Engineer: The target is the regulatory protein TetR from Coriobacteriales, possibly a single domain of it.
Target sequence: MARSARFSDRRACDAHGLPETPFSASFDTRDTKAVEQAALLFLDEGIAAVPMTRVAHAAGVGVATLYRHFATKADLAVRAATLLWYRFNLEVNDLVISEAFRDMSGLEMLDALTSAYRNEYLENPRFVAFIDELDRMLLTERVDQSALACYDAQIDSFYFVFEEAYRSGRTDGSIRRDVDFRLFYRSVAHALLGVAQKLSRGELIPSDDFSLASNELHLIADMAVTYLGGTGSGDCKRGDPDD
Starting minibinder sequence: MSKKEKKEKEYNKFKLLVHNYAIYKILDSFLKEGPNEELQEIKDQIIKLKDDVINKGMDVETGYKRLDKLAEELDKVTNDKDVKFYLDIIMDKE

This is the structural model for those sequences.
């Protein structure tokens, strides 16, 4: 209930399904506008299909100016990705401050946060496809180190949110004691995105039966939360000294 | 303080800590490329700011003022358009 209502209401989008930007054109309008237009075009058509000249035209800037600020399409794509992840982070922040979230146990908080990621991927297959294409570009194309540093900082800020919920769950006893939480977080984040990316590529062979594709992400998210709240070897027992 | 005002202060505190962490990560990334005394000083202050907010009761307004100043120092020391772009986003610069 709170998850669905808050995220849906805050996902006001233009005709191409992009969320509204929180930083339209108030300081360096050419760079911000170019990054916003690149994000729109890349989400709609894919990175490879969008030449820099189309981004320049959409942003109302000269092509030479665009290349001076963003040496390659990969550089521009990383900044578009940073912007899109930041917009999702704002939605996560709004969830975290909600009254319903603040009343949760730490385990319930992690369930809600994991579900927010699951729902982001299920509801935004174009975003998943964009990140998949970007990942492939980054294997072969160099990007400014400072742009990558900012991209990494934005991505890793989500870990901070999950870690705070984990600490709450350790304090209230809702989360098992023997968790390497950094490993847990990375494993779940990669699994959810990896499966989402496989689904976005489509069925390539008959055994890629995606008739119940959303169930795969739901199951993975459920397994992650079950792991945190379940009993493993040597788990602490709550309130039962005989165990 | 009203329920609305308390909720707004909690949101701003959380946002402050998330942005503090993002700036910490940028500093860590730059310092991996080599030692830099100015960047290390900023990083030490970022770590201290987190502690002051969480453990020593620093109010959110004071915390954001310090974070904004540290972000300005980071921008000056790096003099990098990508760092400036990202800091403008997270510090709500227009």
């Amino acid at each position: 209930m709170a998850r669905s209502a808050r995220f849906s209401d805050r996902r006001a989008c233009d005709a191409h399904g992009l969320p509204e930007t929180p930083f339209s054109a108030s300081f360096d309008t050419r760079d911000t506008k170019a990054v916003e237009q690149a994000a729109l075009l890349f989400l709609d058509e894919g990175i490879a299909a969008v030449p820099m000249t189309r981004v320049a035209h959409a942003a109302g800037v000269g092509v030479a100016t665009l290349y001076r600020h963003f040496a390659t399409k990969a550089d521009l794509a990383v900044r578009a990705a940073t912007l899109l992840w930041y917009r999702f982070n704002l939605e996560v922040n709004d969830l975290v401050i909600s009254e319903a979230f603040r009343d949760m146990s730490g385990l319930e908080m992690l369930d809600a946060l994991t579900s927010a990621y699951r729902n982001e991927y299920l509801e935004n297959p174009r975003f998943v496809a964009f990140i998949d294409e970007l990942d492939r570009m980054l294997l072969t194309e160099r990007v400014d180190q400072s742009a990558l540093a900012c991209y990494d900082a934005q991505i890793d800020s989500f870990y901070f949110v999950f870690e705070e919920a984990y600490r709450s769950g350790r304090t209230d006893g809702s989360i098992r004691r023997d968790v390497d939480f950094r490993l847990f977080y990375r494993s779940v984040a990669h699994a959810l995105l990896g499966v989402a990316q496989k689904l976005s590529r489509g069925e390539l062979i008959p055994s890629d039966d995606f008739s119940l594709a959303s169930n795969e992400l739901h199951l993975i998210a459920d397994m992650a939360v079950t792991y945190l709240g379940g009993t493993g070897s040597g788990d602490c027992k709550r309130g039962d000294p005989d165990d | 303080m009203s329920k609305k005002e308390k909720k707004e202060k909690e949101y701003n505190k959380f946002k402050l800590l998330v942005h503090n962490y993002a700036i910490y990560k940028i500093l860590d990334s730059f310092l991996k490329e080599g030692p830099n005394e100015e960047l290390q000083e900023i990083k030490d202050q970022i770590i201290k700011l987190k502690d002051d907010v969480i453990n020593k009761g620093m109010d959110v307004e004071t915390g954001y003022k310090r974070l904004d100043k540290l972000a300005e120092e980071l921008d000056k020391v790096t003099n990098d358009k990508d760092v400036k772009f990202y800091l403008d986003i997270i510090m709500d610069k227009e």

Analyst: Everything here is computed, not measured: the interfaces are model-generated, and the effects on binding are predictions scored from them.

Engineer: The starting design is the current lead. The first trial is I89E+E94Q. Ile89 is on the binder's fourth helix and Glu94 is at its C-terminal end. What happens when the first gains a charge and the second loses one?

Analyst: Predicted binding is far weaker, so the current lead stays. In the lead, binder Ile89 packs against target Tyr86, while Glu94 only grazes Ser26 and Asp28. The variant's placement is too uncertain to read new contacts from. A plausible reason is that a charged glutamate is a poor substitute for a greasy side chain against an aromatic ring, though the trial can't separate the two replacements.

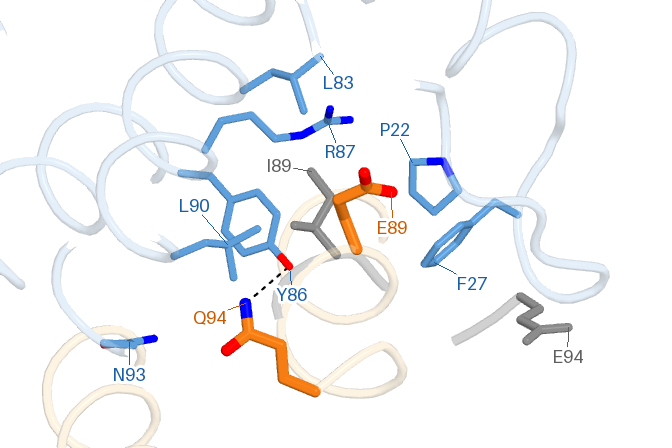
I89E and E94Q, with the old side chains in gray, the new ones in orange and target residues including Phe27, Leu83 and Tyr86 in blue. These views use one predicted model apiece and draw its polar contacts as dashes; the text goes by what most predictions agree on, which may be fewer bonds.

Engineer: Next is V18M+D88Y. Val18 is on the binder's first helix and Asp88 on the fourth. Both side chains get bigger. Does the extra reach help?

Analyst: Predicted affinity is about unchanged, and the current lead stays. Val18 packs on target Phe160; Met18 instead touches Asn89, Ser157, Phe158 and Val161. At 88, contact moves from Phe27 to Phe23 and Ser24. The binder also shifts: Lys13 gains a salt bridge with target Glu164, but Tyr11 loses Asn93 and Ile97, and Phe14 loses Asn93. The likely reading is that the gains and losses roughly cancel.

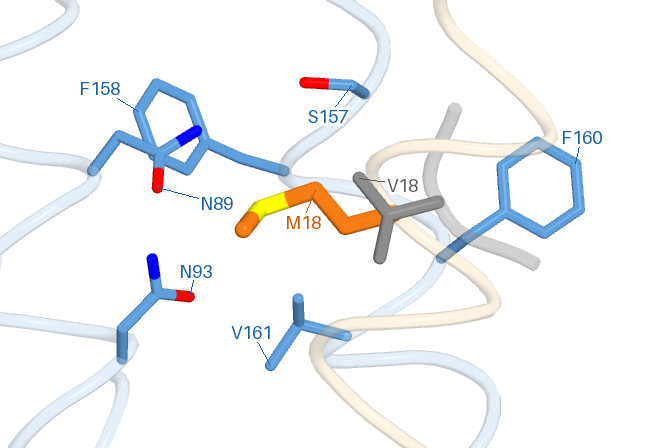
V18M beside target residues Asn89, Ser157, Phe158, Phe160 and Val161.

Engineer: Now I26E+D80N. Ile26 is on the first helix, and Asp80 is in the loop before the fourth. One replacement adds a charge and the other removes one. Which way does it go?

Analyst: The variant underperforms the current lead by a wide margin in silico, and is dropped. Ile26 lightly touches target Ala149, Cys150 and Ala153, and Asp80 hydrogen-bonds to Ser146. The new complex isn't predicted with enough confidence to say what replaces those contacts. Glutamate probably suits that small, mostly nonpolar patch badly, but D80N could share the blame.

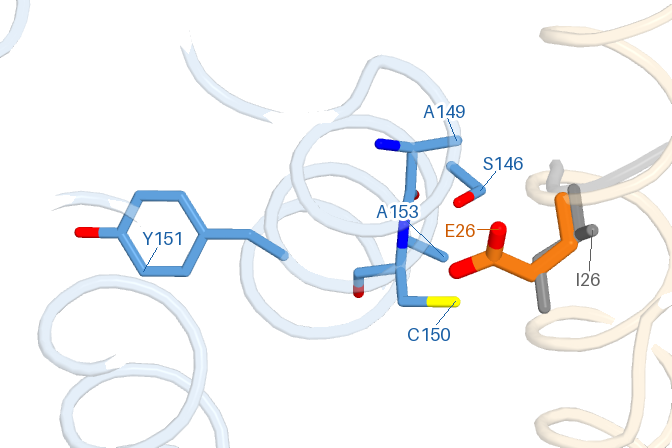
I26E, laid onto the earlier design's pose, near target residues Ser146, Ala149, Cys150, Tyr151 and Ala153.

Engineer: Then F14H+A22Q, both on the first helix. A large hydrophobic ring becomes a smaller polar one, and a small alanine becomes a longer polar side chain. Is that a fair trade?

Analyst: It outperforms the current lead by a wide margin in silico and becomes the new lead. Phe14 packs on target Asn93, Val96 and Val161. His14 still packs on Asn93 and Val96, reaches Ile97, and adds a hydrogen bond to Asn93. Ala22 barely meets Ala153, whereas Gln22 packs on and hydrogen-bonds to Ser157. Binder Lys25 also gains a salt bridge with Asp152. The new polar side chains probably suit these polar partners better, but the two replacements' shares are unknown.

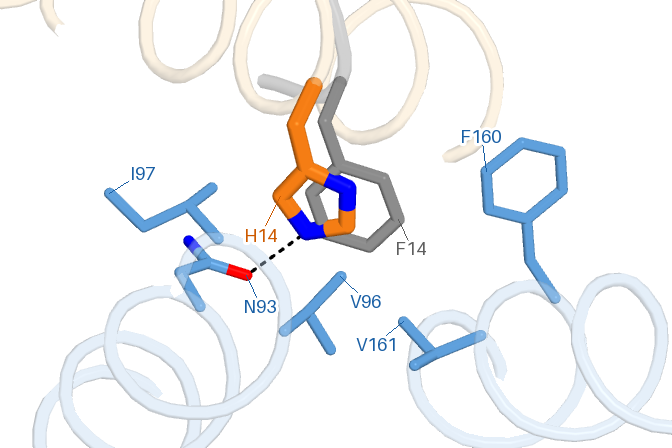
F14H beside target residues Asn93, Val96, Ile97, Phe160 and Val161.

Engineer: With His14 and Gln22 in the current lead, the next trial is H14I+E94K. Position 14 turns hydrophobic again, and the C-terminal end changes charge. Does 14 tolerate that?

Analyst: Predicted affinity decreases sharply, so the lead is unchanged. His14's hydrogen bond to target Asn93 disappears, along with its packing on Asn93 and Ile97; Ile14 keeps only Val96. Position 94 has no steady target contact before or after, so the loss more likely comes from 14, where isoleucine cannot replace histidine's polar interaction.

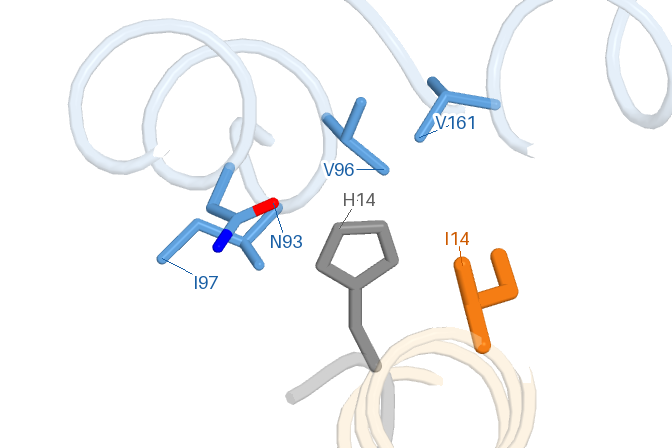
H14I beside target residues Asn93, Val96, Ile97 and Val161.

Engineer: What about I26V+I90L? These swap one hydrophobic side chain for another, on the first and fourth helices.

Analyst: Essentially no change in predicted binding, and the current lead stays. Both Ile26 and Val26 pack on target Cys150; both Ile90 and Leu90 pack on Tyr86. The nonpolar character is kept at each position, which probably explains the tie.

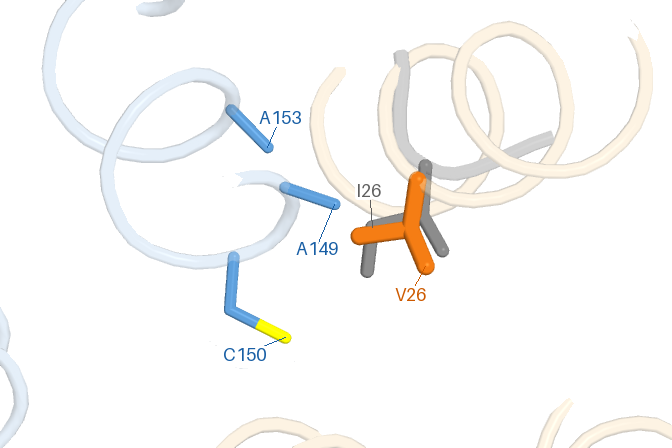
I26V beside target residues Ala149, Cys150 and Ala153.

Engineer: Next, Y21K+K50L. Tyr21 is on the first helix, and Lys50 on the second. An aromatic side chain becomes a positive one, and a positive one becomes hydrophobic. Could a lysine at 21 suit an acidic neighbor?

Analyst: Not according to the predictions: binding is modelled as far weaker, and the lead stands. Tyr21 hydrogen-bonds to target Asp156 and packs on Asp156, Ser157 and Phe160. Lys21 keeps only Phe160 and forms no salt bridge with Asp156. Lys50 had just a slight contact with Phe160, which Leu50 loses. The pose shifts too, with Tyr86 gaining Ala153. Losing tyrosine's combined aromatic and polar contacts is the likelier cause, though not an isolated one.

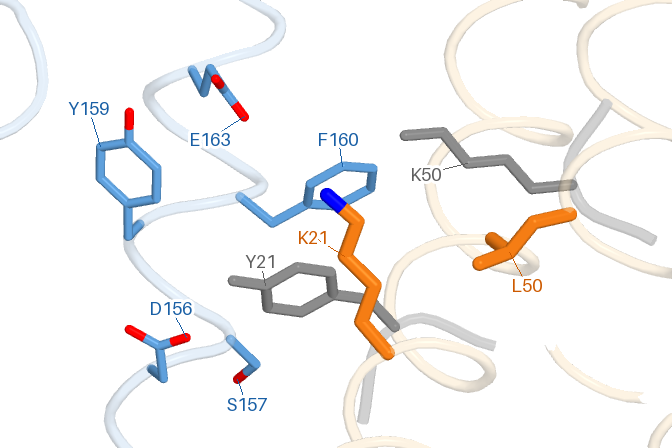
Y21K and K50L near target residues Asp156, Ser157, Tyr159, Phe160 and Glu163.

Engineer: Now Q22V+Y86I, on the first and fourth helices. Both replacements give up polar groups for purely hydrophobic side chains. How does the interface take it?

Analyst: The variant underperforms the current lead in silico. Val22 loses Gln22's hydrogen bond to target Ser157 and makes only glancing contacts. Tyr86 packs on Thr82, Cys150 and Gln154 and hydrogen-bonds to Gln154; Ile86 keeps Cys150 alone. A new salt bridge from binder Lys3 to target Glu99 doesn't make up the difference. Lost polar pairing is a reasonable explanation, shared between the two positions.

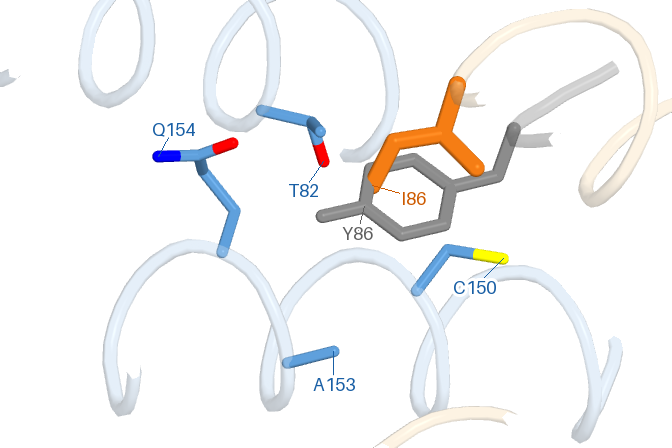
Y86I beside target residues Thr82, Cys150, Ala153 and Gln154.

Engineer: The next trial is E33Q+D82N. Glu33 is near the end of the first helix, Asp82 on the fourth. Each loses its negative charge but stays polar. Is that charge needed?

Analyst: Apparently not. Predicted binding is stronger, and this variant becomes the current lead. Asp82 forms a salt bridge with target Arg79 and hydrogen bonds at Ser146 and Ala147, but sits close to the like-charged Asp144. Asn82 hydrogen-bonds to Arg79, Asp144 and Ser146 and still packs on Ser146 and Ala147. Relief of the repulsion from Asp144 is a likely reason. Position 33 barely meets Gln145 either way, though its part isn't tested separately.

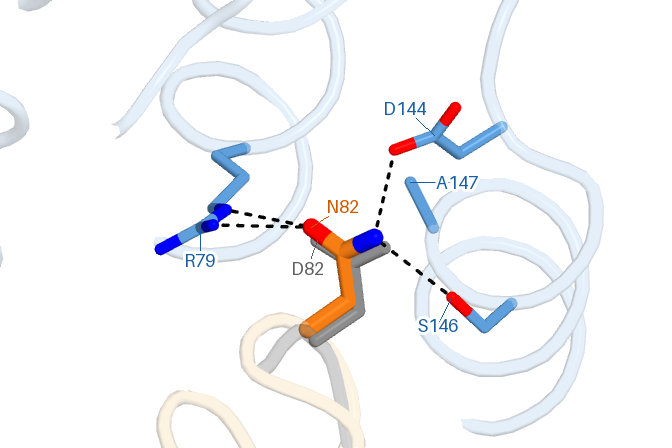
D82N beside target residues Arg79, Asp144, Ser146 and Ala147.

Engineer: With Gln33 and Asn82 carried forward, we come to E10L+S29W, both on the first helix. A charge gives way to a hydrophobic side chain, and a small residue to a large aromatic one. Does the added bulk pay?

Analyst: It roughly matches the current lead in predicted affinity, so it isn't adopted. Leu10 gives up Glu10's salt bridge with target Arg102 but packs on Arg102 and Ile97. Trp29 packs on Gln145, Ser146 and Ala149, where Ser29 only brushed Ala149. Meanwhile, binder Phe30 loses its packing on Ser146. New packing may simply be offsetting what is lost.

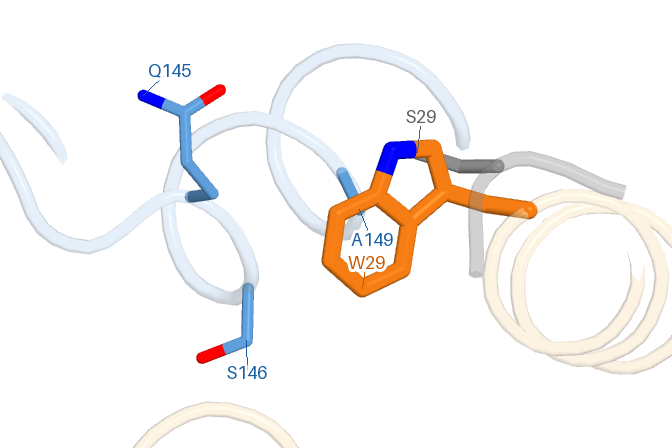
S29W beside target residues Gln145, Ser146 and Ala149.

Engineer: How about M91F+D92Q, near the end of the fourth helix and just beyond it?

Analyst: Predicted binding barely moves, and the lead stays. Neither Met91 nor Phe91 has a steady target contact. Asp92 has none either, while Gln92 packs on target Pro22 and Phe27. That new contact brings no predicted benefit, and the contacts don't show why.

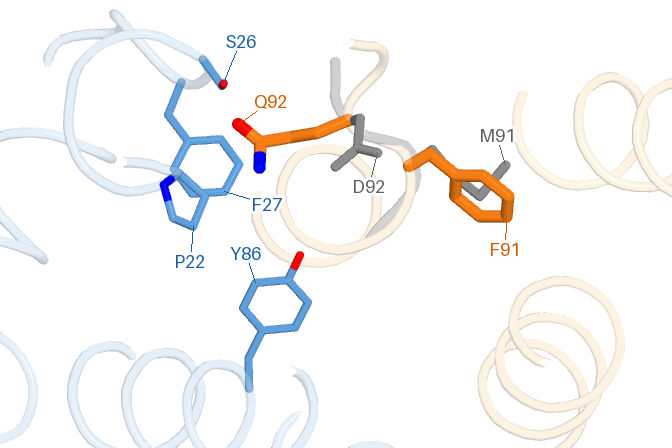
M91F and D92Q near target residues Pro22, Ser26, Phe27 and Tyr86.

Engineer: Next, E10L+D92Q, two replacements already seen with other partners. Does the combination behave differently?

Analyst: No, it is level with the current lead in silico. Leu10 packs on target Arg102 without the salt bridge, and Gln92 now only skims Tyr86. Leucine's hydrophobic contact may be compensating for the lost charge pairing at 10.

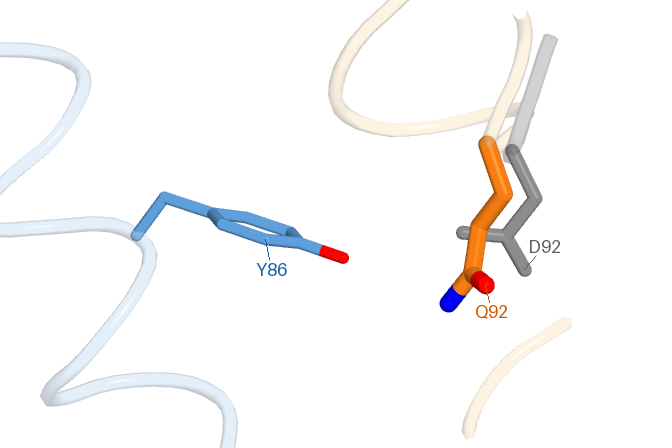
D92Q near target residue Tyr86.

Engineer: Then D88E+M91F on the fourth helix: a slightly longer acid and a larger hydrophobic side chain.

Analyst: Again, the predicted affinity is about the same, and the lead is kept. Asp88 has no steady contact in this lead; Glu88 packs on target Phe27. Phe91 makes slight contact with Phe23 and Ser24. The pose shifts, bringing binder Asp75 against Phe23 and Ile89 against Leu83. Why these extra contacts yield no gain is not clear from the model.

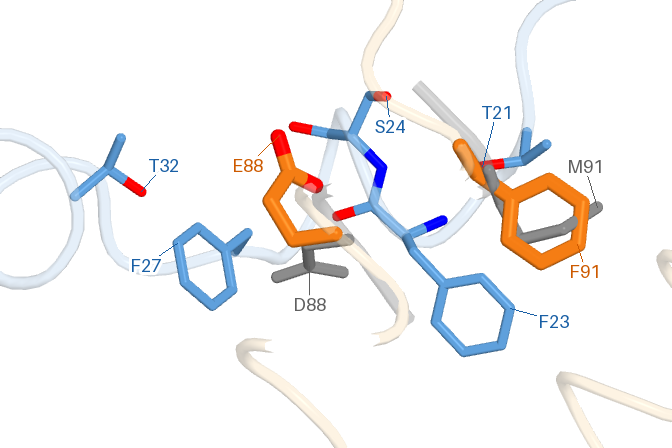
D88E and M91F, with the old binder laid onto the new pose, near target residues Thr21, Phe23, Ser24, Phe27 and Thr32.

Engineer: Now I26V+S29W, both on the first helix. Does the tryptophan do better with this partner?

Analyst: It neither gains nor loses noticeably in predicted binding, so the current lead remains. Val26 keeps the packing on target Cys150, and Trp29 again covers Gln145, Ser146 and Ala149. Binder Tyr86 adds a hydrogen bond to the backbone of Gln154. The added contacts alone don't explain the lack of improvement.

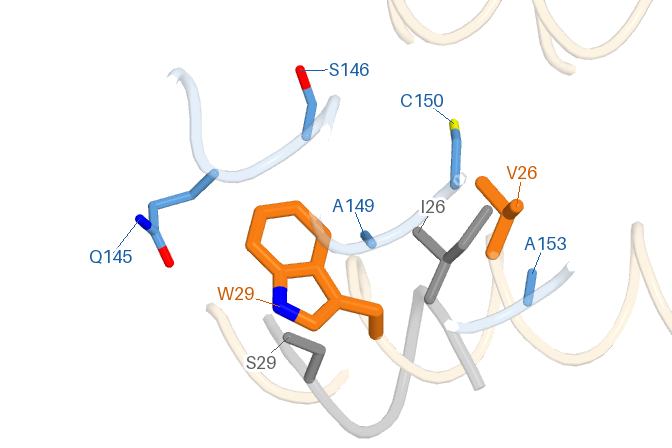
I26V and S29W near target residues Gln145, Ser146, Ala149, Cys150 and Ala153.

Engineer: I26V+F85W keeps the valine and enlarges an aromatic side chain on the fourth helix. What does the larger ring do?

Analyst: It leaves predicted affinity about where it was, and the variant isn't carried forward. Phe85 packs on target Val35 and Arg79. Trp85 keeps both, adds Thr82 and hydrogen-bonds to Thr32. Retained aromatic packing fits the tolerance, but nothing in the contacts explains why the additions don't help.

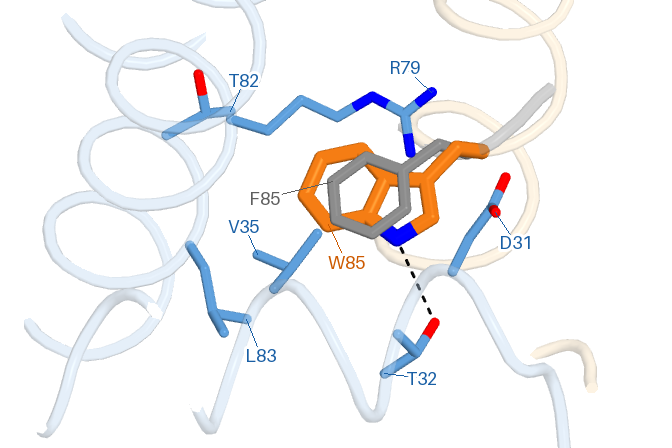
F85W beside target residues Asp31, Thr32, Val35, Arg79, Thr82 and Leu83.

Engineer: Next is V18I+F30S, on the first helix. One hydrophobic side chain grows slightly, and an aromatic one becomes small and polar.

Analyst: Predicted binding is weaker, and the lead holds. Ile18 still packs on target Phe160, as Val18 does. Ser30 loses Phe30's packing on Ser146. The pose shifts, Tyr21 loses Phe160, and binder Asp80 comes near the like-charged Asp144. The loss of aromatic bulk at 30 probably contributes, but the paired change and the shift leave doubt.

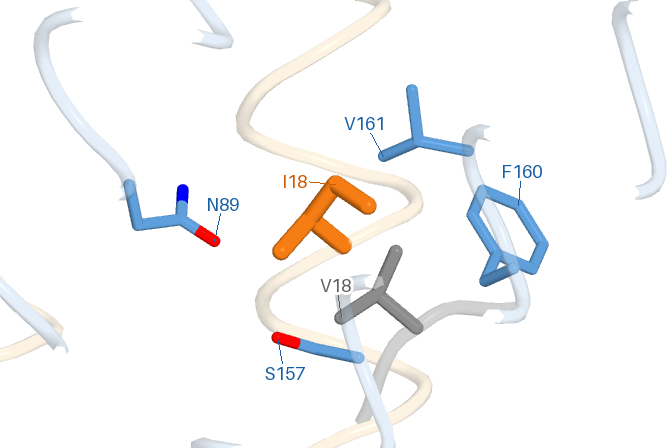
V18I beside target residues Asn89, Ser157, Phe160 and Val161.

Engineer: And D80P+Y86F? Proline enters the loop, while position 86 keeps its ring but loses the hydroxyl.

Analyst: This one falls far behind the current lead in silico. Asp80 hydrogen-bonds to target Ser146, and Tyr86 to Gln154, with packing on Thr82, Cys150 and Gln154. No trustworthy arrangement emerges for the variant, so its new contacts can't be described. Neither new side chain can supply the polar group it replaces, a likely but unseparated cause.

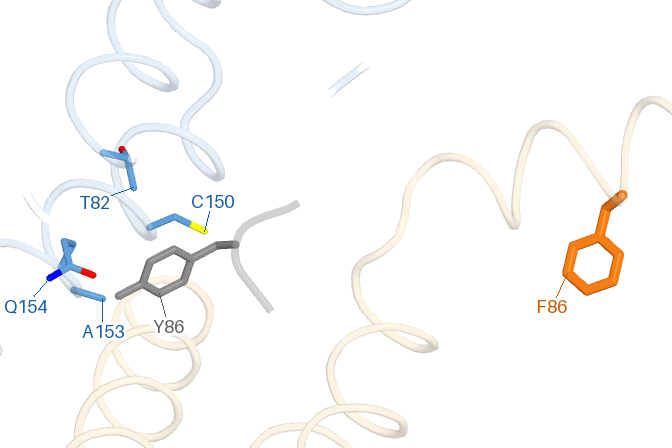
Y86F, laid onto the earlier design's pose, near target residues Thr82, Cys150, Ala153 and Gln154.

Engineer: Which design finishes as the overall best, and what does this target want from a binder?

Analyst: The best is the starting design with F14H+A22Q+E33Q+D82N, predicted to bind far more strongly than the start.
Final sequence: MSKKEKKEKEYNKHKLLVHNYQIYKILDSFLKQGPNEELQEIKDQIIKLKDDVINKGMDVETGYKRLDKLAEELDKVTNDKNVKFYLDIIMDKE

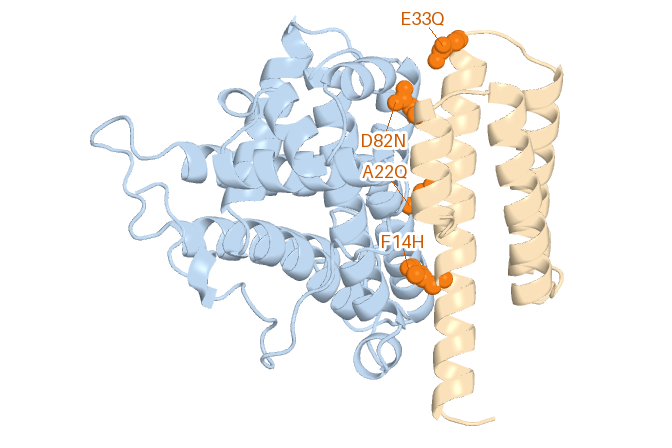
The whole final complex, with the target in pale blue, the binder in pale orange and the side chains that differ from the start as orange spheres.

Analyst: On the first helix, the predictions favor polar side chains that still pack: histidine at 14 for target Asn93 and, less certainly, glutamine at 22 for Ser157. They favor tyrosine at 21, facing Asp156 and Phe160. Position 26 wants a modest hydrophobic side chain; isoleucine and valine serve equally. Aromatic bulk at 30 seems useful.

On the fourth helix, asparagine at 82 suits the mixed charges of Arg79 and Asp144, tyrosine at 86 suits Cys150 and Gln154, and hydrophobic side chains at 89 and 90 suit target Tyr86. In the loop, aspartate at 80 looks worth keeping, though its replacements were always paired with others.

The predictions advise against glutamate at 26 or 89, and against trading the polar groups at 14, 21, 22 or 86 for packing alone. Most of these lessons come from paired replacements, so they remain provisional. Extra contact is no guarantee either: larger side chains at 29 and 85 add contacts without a predicted gain.